A minibinder against a DUF211 protein, mutation by mutation

Our starting design is a 70-residue minibinder that lays a strand and a helix against its target, a DUF211 domain-containing protein from unclassified Candidatus Bathyarchaeota.

Here is the target: MGKQRPQLSKVVLDVLKPHRPSVVELGKALSQLPGVLSINITLGEVDVDTESVKITIEGNGLNYEEIEKTIKRFGAAIHSIDEVIYS

And here is the starting design: QPSYPVTISVEPEGKVITIQKFLDSLSDDDDDDDDIKFIEYLYEFLKRFLRKNFGGKFTLTLNIRKIEKQ

In silico complex, binder last:
Amino acid sequence: MGKQRPQLSKVVLDVLKPHRPSVVELGKALSQLPGVLSINITLGEVDVDTESVKITIEGNGLNYEEIEKTIKRFGAAIHSIDEVIYS
Amino acid sequence: QPSYPVTISVEPEGKVITIQKFLDSLSDDDDDDDDIKFIEYLYEFLKRFLRKNFGGKFTLTLNIRKIEKQ
Repeated sequence: MGKQRPQLSKVVLDVLKPHRPSVVELGKALSQLPGVLSINITLGEVDVDTESVKITIEGNGLNYEEIEKTIKRFGAAIHSIDEVIYS
Repeated sequence: QPSYPVTISVEPEGKVITIQKFLDSLSDDDDDDDDIKFIEYLYEFLKRFLRKNFGGKFTLTLNIRKIEKQ
């Protein structure tokens, strides 16, 4: 078996987003990205204009730049990357 | 074709309430649009209800998984 480059298979992000568009719309958009097998979004703090969420994305050959671009398209900010797995 | 079960989980006091819906695709097609809007309504209702009744002492989670059909 030949040597293969590890691929991004899991990312956990802490994200601050406006209330709209909703977490459901964000989850739908992320689930449609190539390689995504699972999206898990847990609501954290909810403030007057914003809410925080922890987003867990699992799959094969994930593209972080596309994930970040999608999140930013929703007006959201990535506060931290809590976990990254290559496999 | 792939299906996308969507789960909304609520964990006040450590209990999980799961609502599972199968969607053939997560698209803007007319047939699926009512299902997505219902899930959005339910999520937003639960968010408001839980904040009002439990403050910050709850867990609300949306889970979307891709399942290949046989």

All the structures are computed, and each effect comes from comparing predicted interfaces, with nothing measured at the bench.

The binder's third strand pairs with a target strand, its L60, L62, I64 and K66 making backbone hydrogen bonds to the target's L43, I41, I39 and L37, respectively. Alongside, the binder's I39, E40 and Y43 rest on a target helix around V23 and V24. Further along the binder's helix, K47 forms a salt bridge with the target's E51, and R51 reaches the target's V46. Each variant is compared with the working design, the best we have at that point, and mutations are always in the binder.

We begin with K to Y at position 66, which is expected to reduce affinity. The lysine pairs its backbone with the target's L37 and packs against it, whereas the variant cannot be placed with confidence. Perhaps a rigid ring suits this end of the strand less well than a flexible chain.

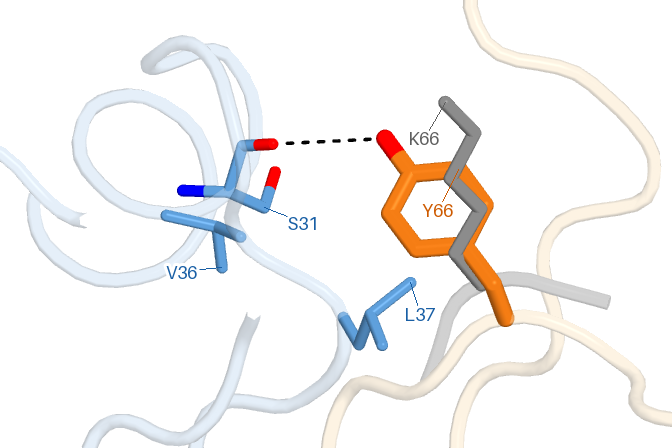
K to Y at position 66 near the target's S31, V36 and L37, with the old side chain gray, the new one orange and target residues blue. Only one of the repeated predictions is pictured each time, with dashes for its possible hydrogen bonds; the text goes by what most predictions agree on, which may be fewer bonds.

Next, I to A at position 64 is predicted to destabilize the complex greatly. The isoleucine bonds through its backbone to the target's I39 and packs on G27 in the target's helix. Glycine has no side chain, so it plausibly leaves a hollow that isoleucine fills and alanine cannot. No reliable pose emerges for this variant.

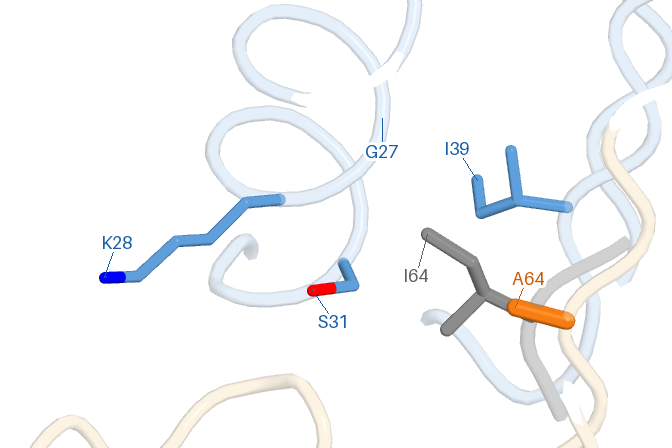
I to A at position 64, with the target's G27, K28, S31 and I39.

On the same strand, T to H at position 61 is expected to reduce affinity. Threonine hydrogen-bonds to the target's T42. Histidine can make hydrogen bonds too, but its ring may be too large here, though the pose is too uncertain to tell.

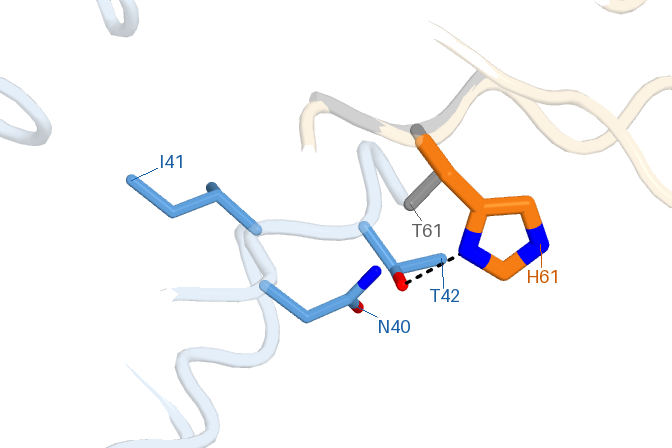
T to H at position 61, with the target's N40, I41 and T42.

Moving to the helix, Y to F at position 43 is predicted to stabilize the complex. Both rings pack on the target's V23 and V24. The difference is the hydroxyl, which has no hydrogen-bond partner on the target, so removing it probably makes a better match to these nonpolar valines. F43 joins the working design.

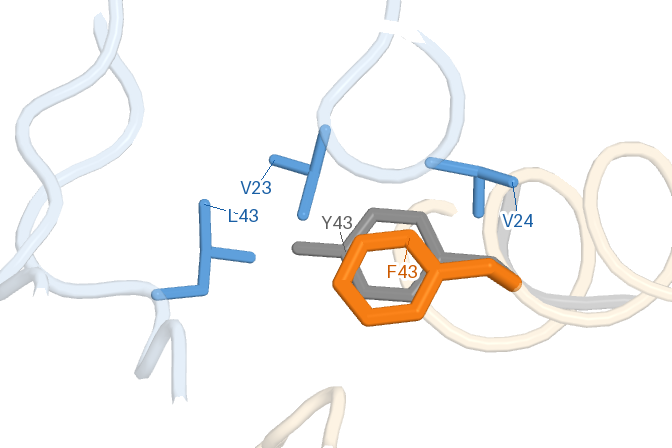
Y to F at position 43, with the target's V23, V24 and L43.

Now we combine E to Q at position 40 with L to A at position 60, and expected affinity falls sharply. The glutamate hydrogen-bonds to the target's S22 and packs on S22, V24 and E25, while the leucine pairs with and packs on the target's L43. Glutamine removes a negative charge near E25, and alanine gives up nonpolar surface. With both changed and no trustworthy pose, we cannot assign the loss to either.

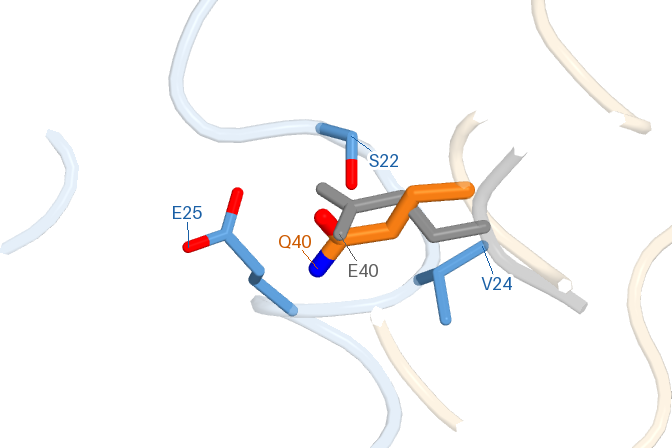
E to Q at position 40, with the target's S22, V24 and E25.

With F to L at position 58, predicted affinity stays about the same. In the working design this loop phenylalanine only grazes the target's L43, and leucine makes no lasting contact. The ring apparently contributes little, and we keep the working design as it is.

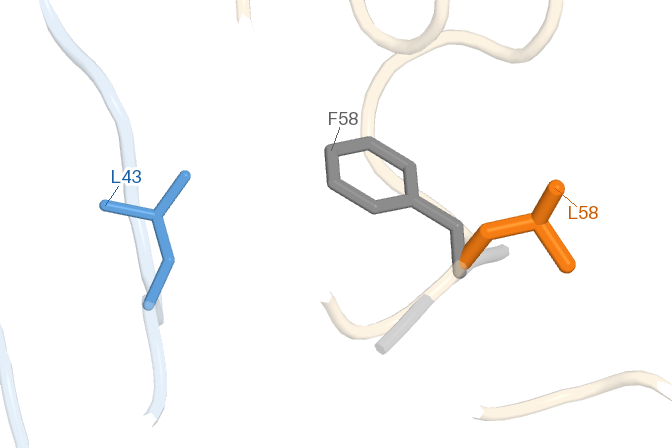
F to L at position 58, with the target's L43.

Back on the strand, I to K at position 64 is expected to reduce affinity severely. In place of isoleucine's packing on the target's G27 and its bond to I39, we get no dependable arrangement. Taken with the alanine result, this suggests the spot needs a side chain that is both substantial and nonpolar.

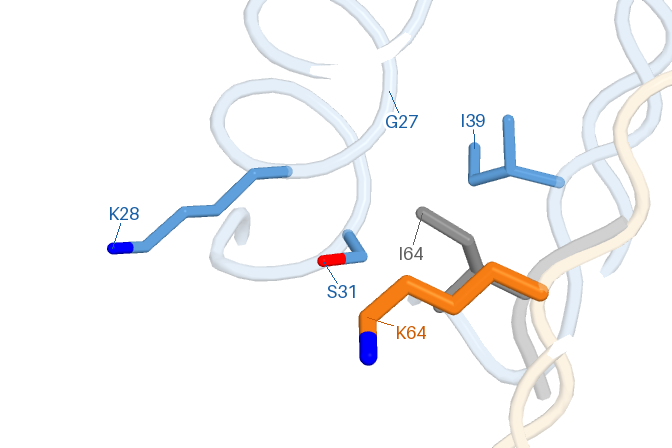
I to K at position 64, with the target's G27, K28, S31 and I39.

Changing R to N at position 51 leaves the predicted stability essentially unchanged. Arginine packs on V46 in a target loop, and so does asparagine. Neither the length nor the positive charge seems essential for this contact. The arginine stays.

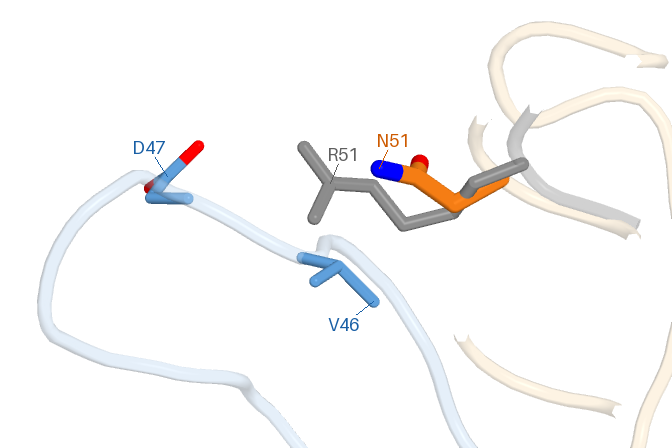
R to N at position 51, with the target's V46 and D47.

Pairing E to D at position 40 with T to S at position 61 is expected to enhance affinity. Aspartate keeps the hydrogen bond to the target's S22 and the packing on V24. It stops packing on S22 and E25, though it remains near E25's like charge. Serine keeps threonine's contacts with the target's T42 and adds a hydrogen bond to N40, which the binder's N63 now bonds to as well. Shorter side chains may fit these polar partners better, but we cannot divide the credit. Both are carried forward.

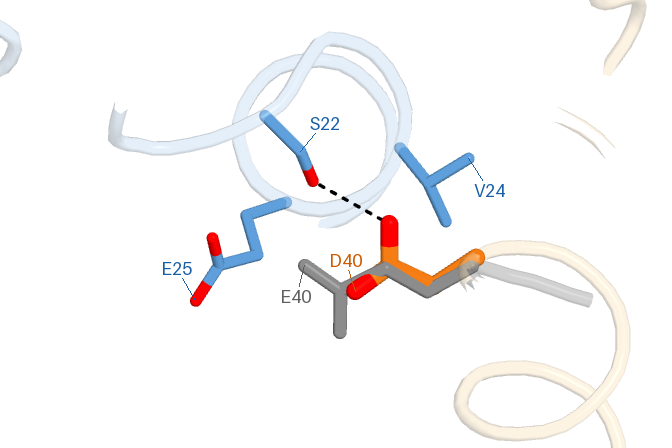
E to D at position 40, with the target's S22, V24 and E25.

Then comes D to E at position 40 together with L to I at position 60, a pair predicted to destabilize the complex. Glutamate again packs on the target's S22 and E25, and isoleucine keeps the backbone bond to L43 while adding packing there. Elsewhere, the binder's S61 and N63 lose their bonds to the target's N40, with N63 turning to the backbone of I39, and the binder's I36 leaves the target's K28. This fits a preference for aspartate, but the isoleucine could equally be responsible.

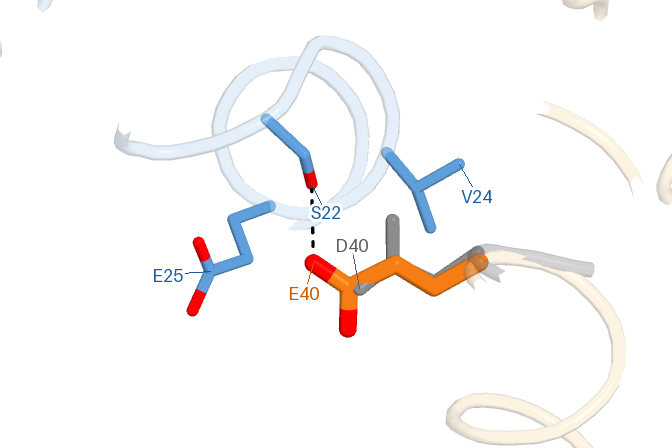
D to E at position 40, with the target's S22, V24 and E25.

For R to Y at position 51, the prediction is reduced affinity. In the working design, arginine packs on the target's V46 and hydrogen-bonds to its backbone. Tyrosine packs on L43 and V46 and bonds to the backbone of G44 instead, while the binder's S61 and K66 lose bonds to the target's N40 and S31. Since asparagine is tolerated, the trouble may be a bulky ring shifting the binder.

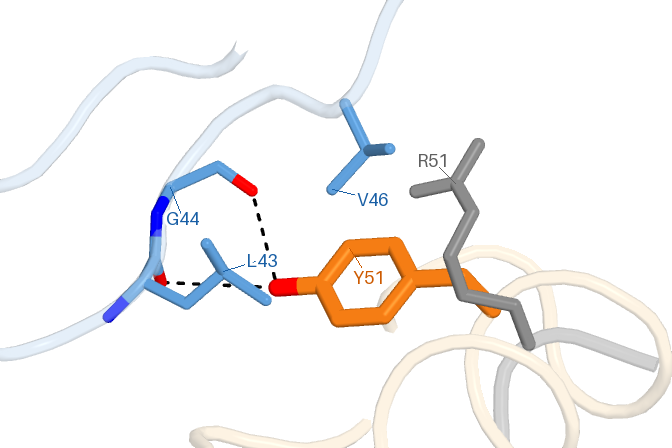
R to Y at position 51, with the target's L43, G44 and V46.

On the second strand, I to Y at position 19 is expected to make little difference to affinity. Neither residue has a persistent contact with the target. The binder's E44 gains packing on the target's S22 and N63 bonds to the backbone of I39, while the bonds to N40 and the packing of the binder's I36 on K28 disappear. Those contacts can evidently change without a predicted penalty. We retain isoleucine.

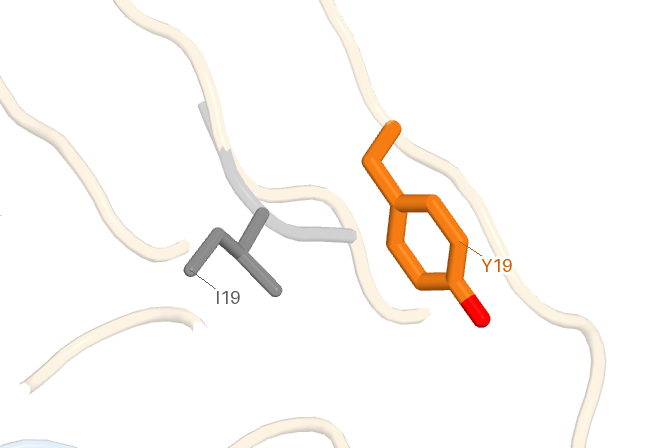
I to Y at position 19, with the old binder laid onto the new pose and no target residue near enough to draw.

Changing I to F at position 36, in the helix, is predicted to stabilize the complex. Both residues pack on the target's K28. A flat ring can cover more of a lysine's hydrocarbon chain and interact favorably with its charge, which may account for the gain. The working design takes on F36.

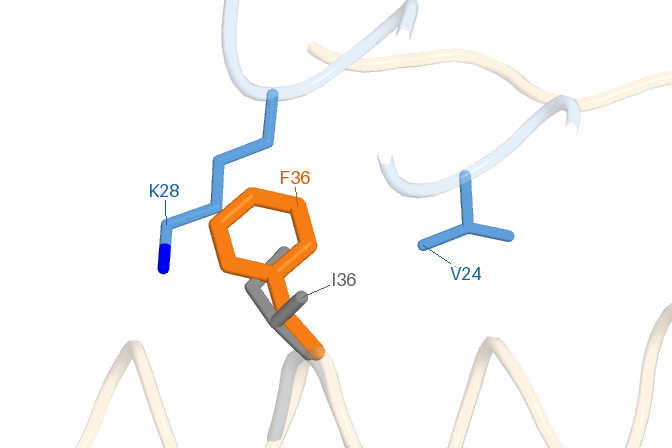
I to F at position 36, with the target's V24 and K28.

One turn away, D to E at position 33 has no appreciable effect on expected affinity. Either acid forms a salt bridge with the target's K28, so side-chain length seems unimportant. The binder's R51 loses its bond to the backbone of the target's V46 at no evident cost. We stay with aspartate.

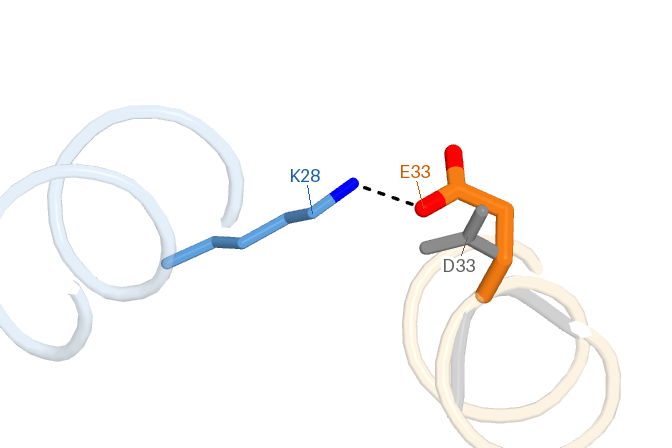
D to E at position 33, with the target's K28.

On the first strand, E to I at position 11 is predicted to destabilize the complex substantially. Neither residue holds a contact with the target, yet the binder's K66 loses its bond to the target's V36 backbone and its packing on L37, and S61 loses its bond to N40. The effect may pass through the binder's own fold, but the contacts do not explain it.

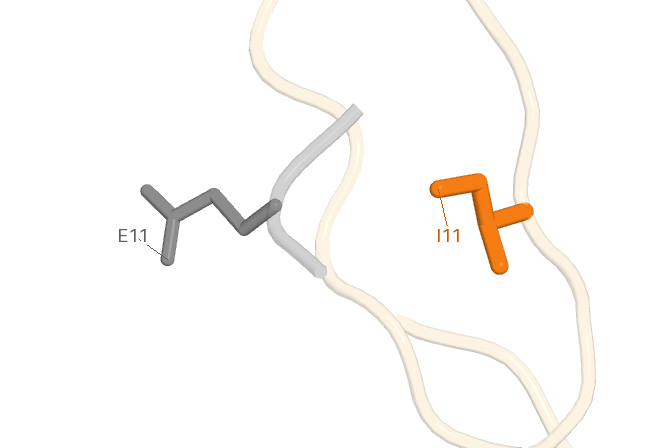
E to I at position 11, with the old binder laid onto the new pose and no target residue within drawing range.

When F to D at position 36 accompanies L to P at position 62, a large drop in affinity is expected. The phenylalanine packs on the target's K28, and the leucine packs on V23 and V24 while pairing with I41. The variant has no credible pose. Proline lacks the amide hydrogen used in strand pairing, making it a natural suspect, but aspartate also removes the ring, and we cannot separate the two.

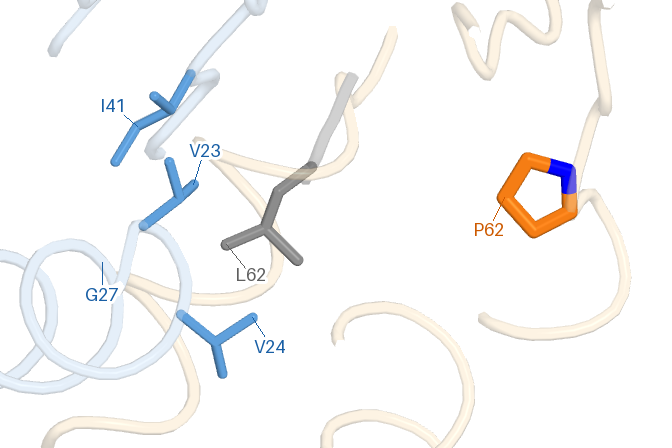
L to P at position 62, with the variant laid onto the earlier design's pose beside the target's V23, V24, G27 and I41.

In a loop, S to D at position 27 is expected to reduce affinity. By now the serine has no stable target contact, and aspartate makes none. The bond from the binder's S61 to the target's N40 is lost, but that also happens in the neutral variant at position 19, so the cause remains unclear.

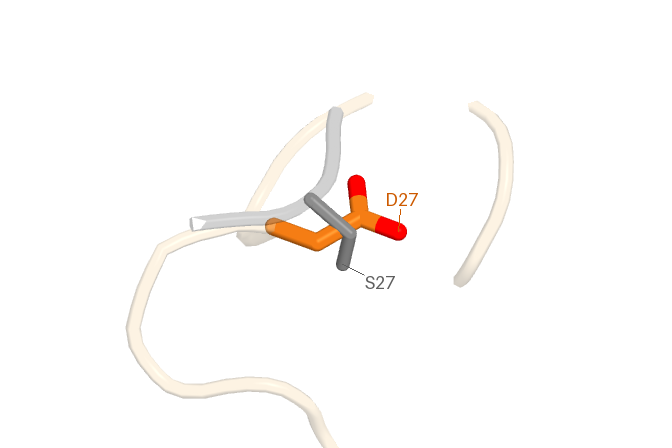
S to D at position 27, with no target residue close enough to show.

With S to H at position 61, the model predicts a much less stable complex. Histidine keeps serine's hydrogen bond and packing with the target's T42, but neither it nor the binder's N63 bonds to N40. The binder's E44 gains packing on the target's S22. Histidine has now fared worse than both threonine and serine, suggesting that this site favors a small hydroxyl-bearing residue.

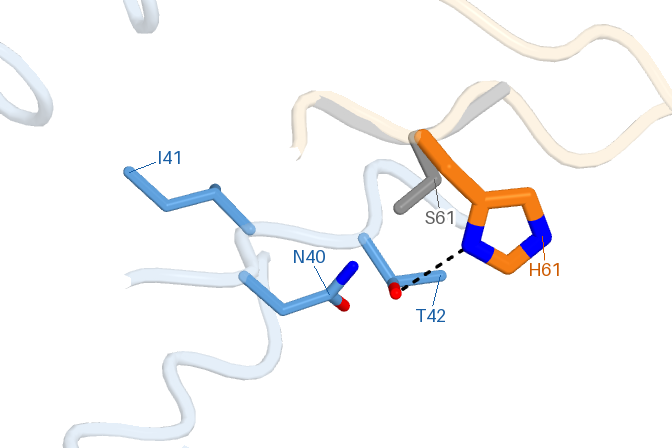
S to H at position 61, with the target's N40, I41 and T42.

Together, G to K at position 56 and K to E at position 66 are expected to reduce affinity. Where glycine has no regular contact, lysine makes a backbone bond to the target's V46 and a salt bridge with D47, and the binder's F43, K57 and F58 gain packing nearby. Glutamate keeps the contacts with the target's L37 but loses lysine's bonds to the backbone carbonyls of S31 and V36, to which a carboxylate cannot donate. The binder's S61 also lets go of N40. The losses may outweigh the gains, though neither mutation is tested alone.

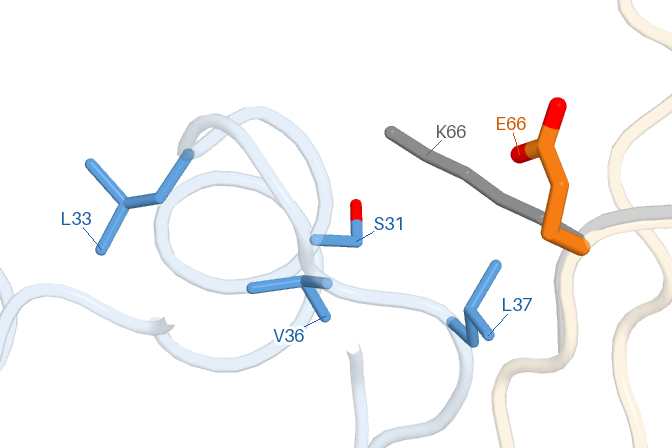
K to E at position 66, with the target's S31, L33, V36 and L37.

That leaves the best design overall, carrying F36, D40, F43 and S61. It has a confidently modelled interface and is expected to have greatly enhanced affinity over the start.

Here is its sequence: QPSYPVTISVEPEGKVITIQKFLDSLSDDDDDDDDFKFIDYLFEFLKRFLRKNFGGKFTLSLNIRKIEKQ

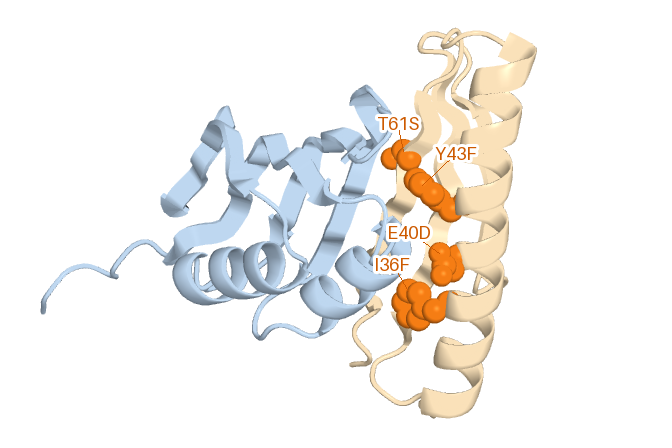
The whole final complex, with the target pale blue, the binder pale orange and side chains that differ from the start as orange spheres.

So what does this target want? The predictions favor an unbroken binder strand paired with the target's L37 through L43. On it, they favor the nonpolar I64 over the target's G27, a small hydroxyl at position 61 facing N40 and T42, and K66 donating hydrogen bonds to the target's backbone. The binder's L60 and L62 also carry the pairing, though neither is changed alone.

On the binder's helix, the predictions favor phenylalanine at position 43 against the target's V23 and V24, and at position 36 against K28. Either acid serves at position 33, and aspartate at position 40, bonding to the target's S22, is favored in company with S61.

They argue against alanine or lysine at binder position 64, histidine at 61, tyrosine at 51 or 66, and probably proline in the paired strand. They also disfavor isoleucine at 11 and aspartate at 27, so even positions that do not touch the target call for care.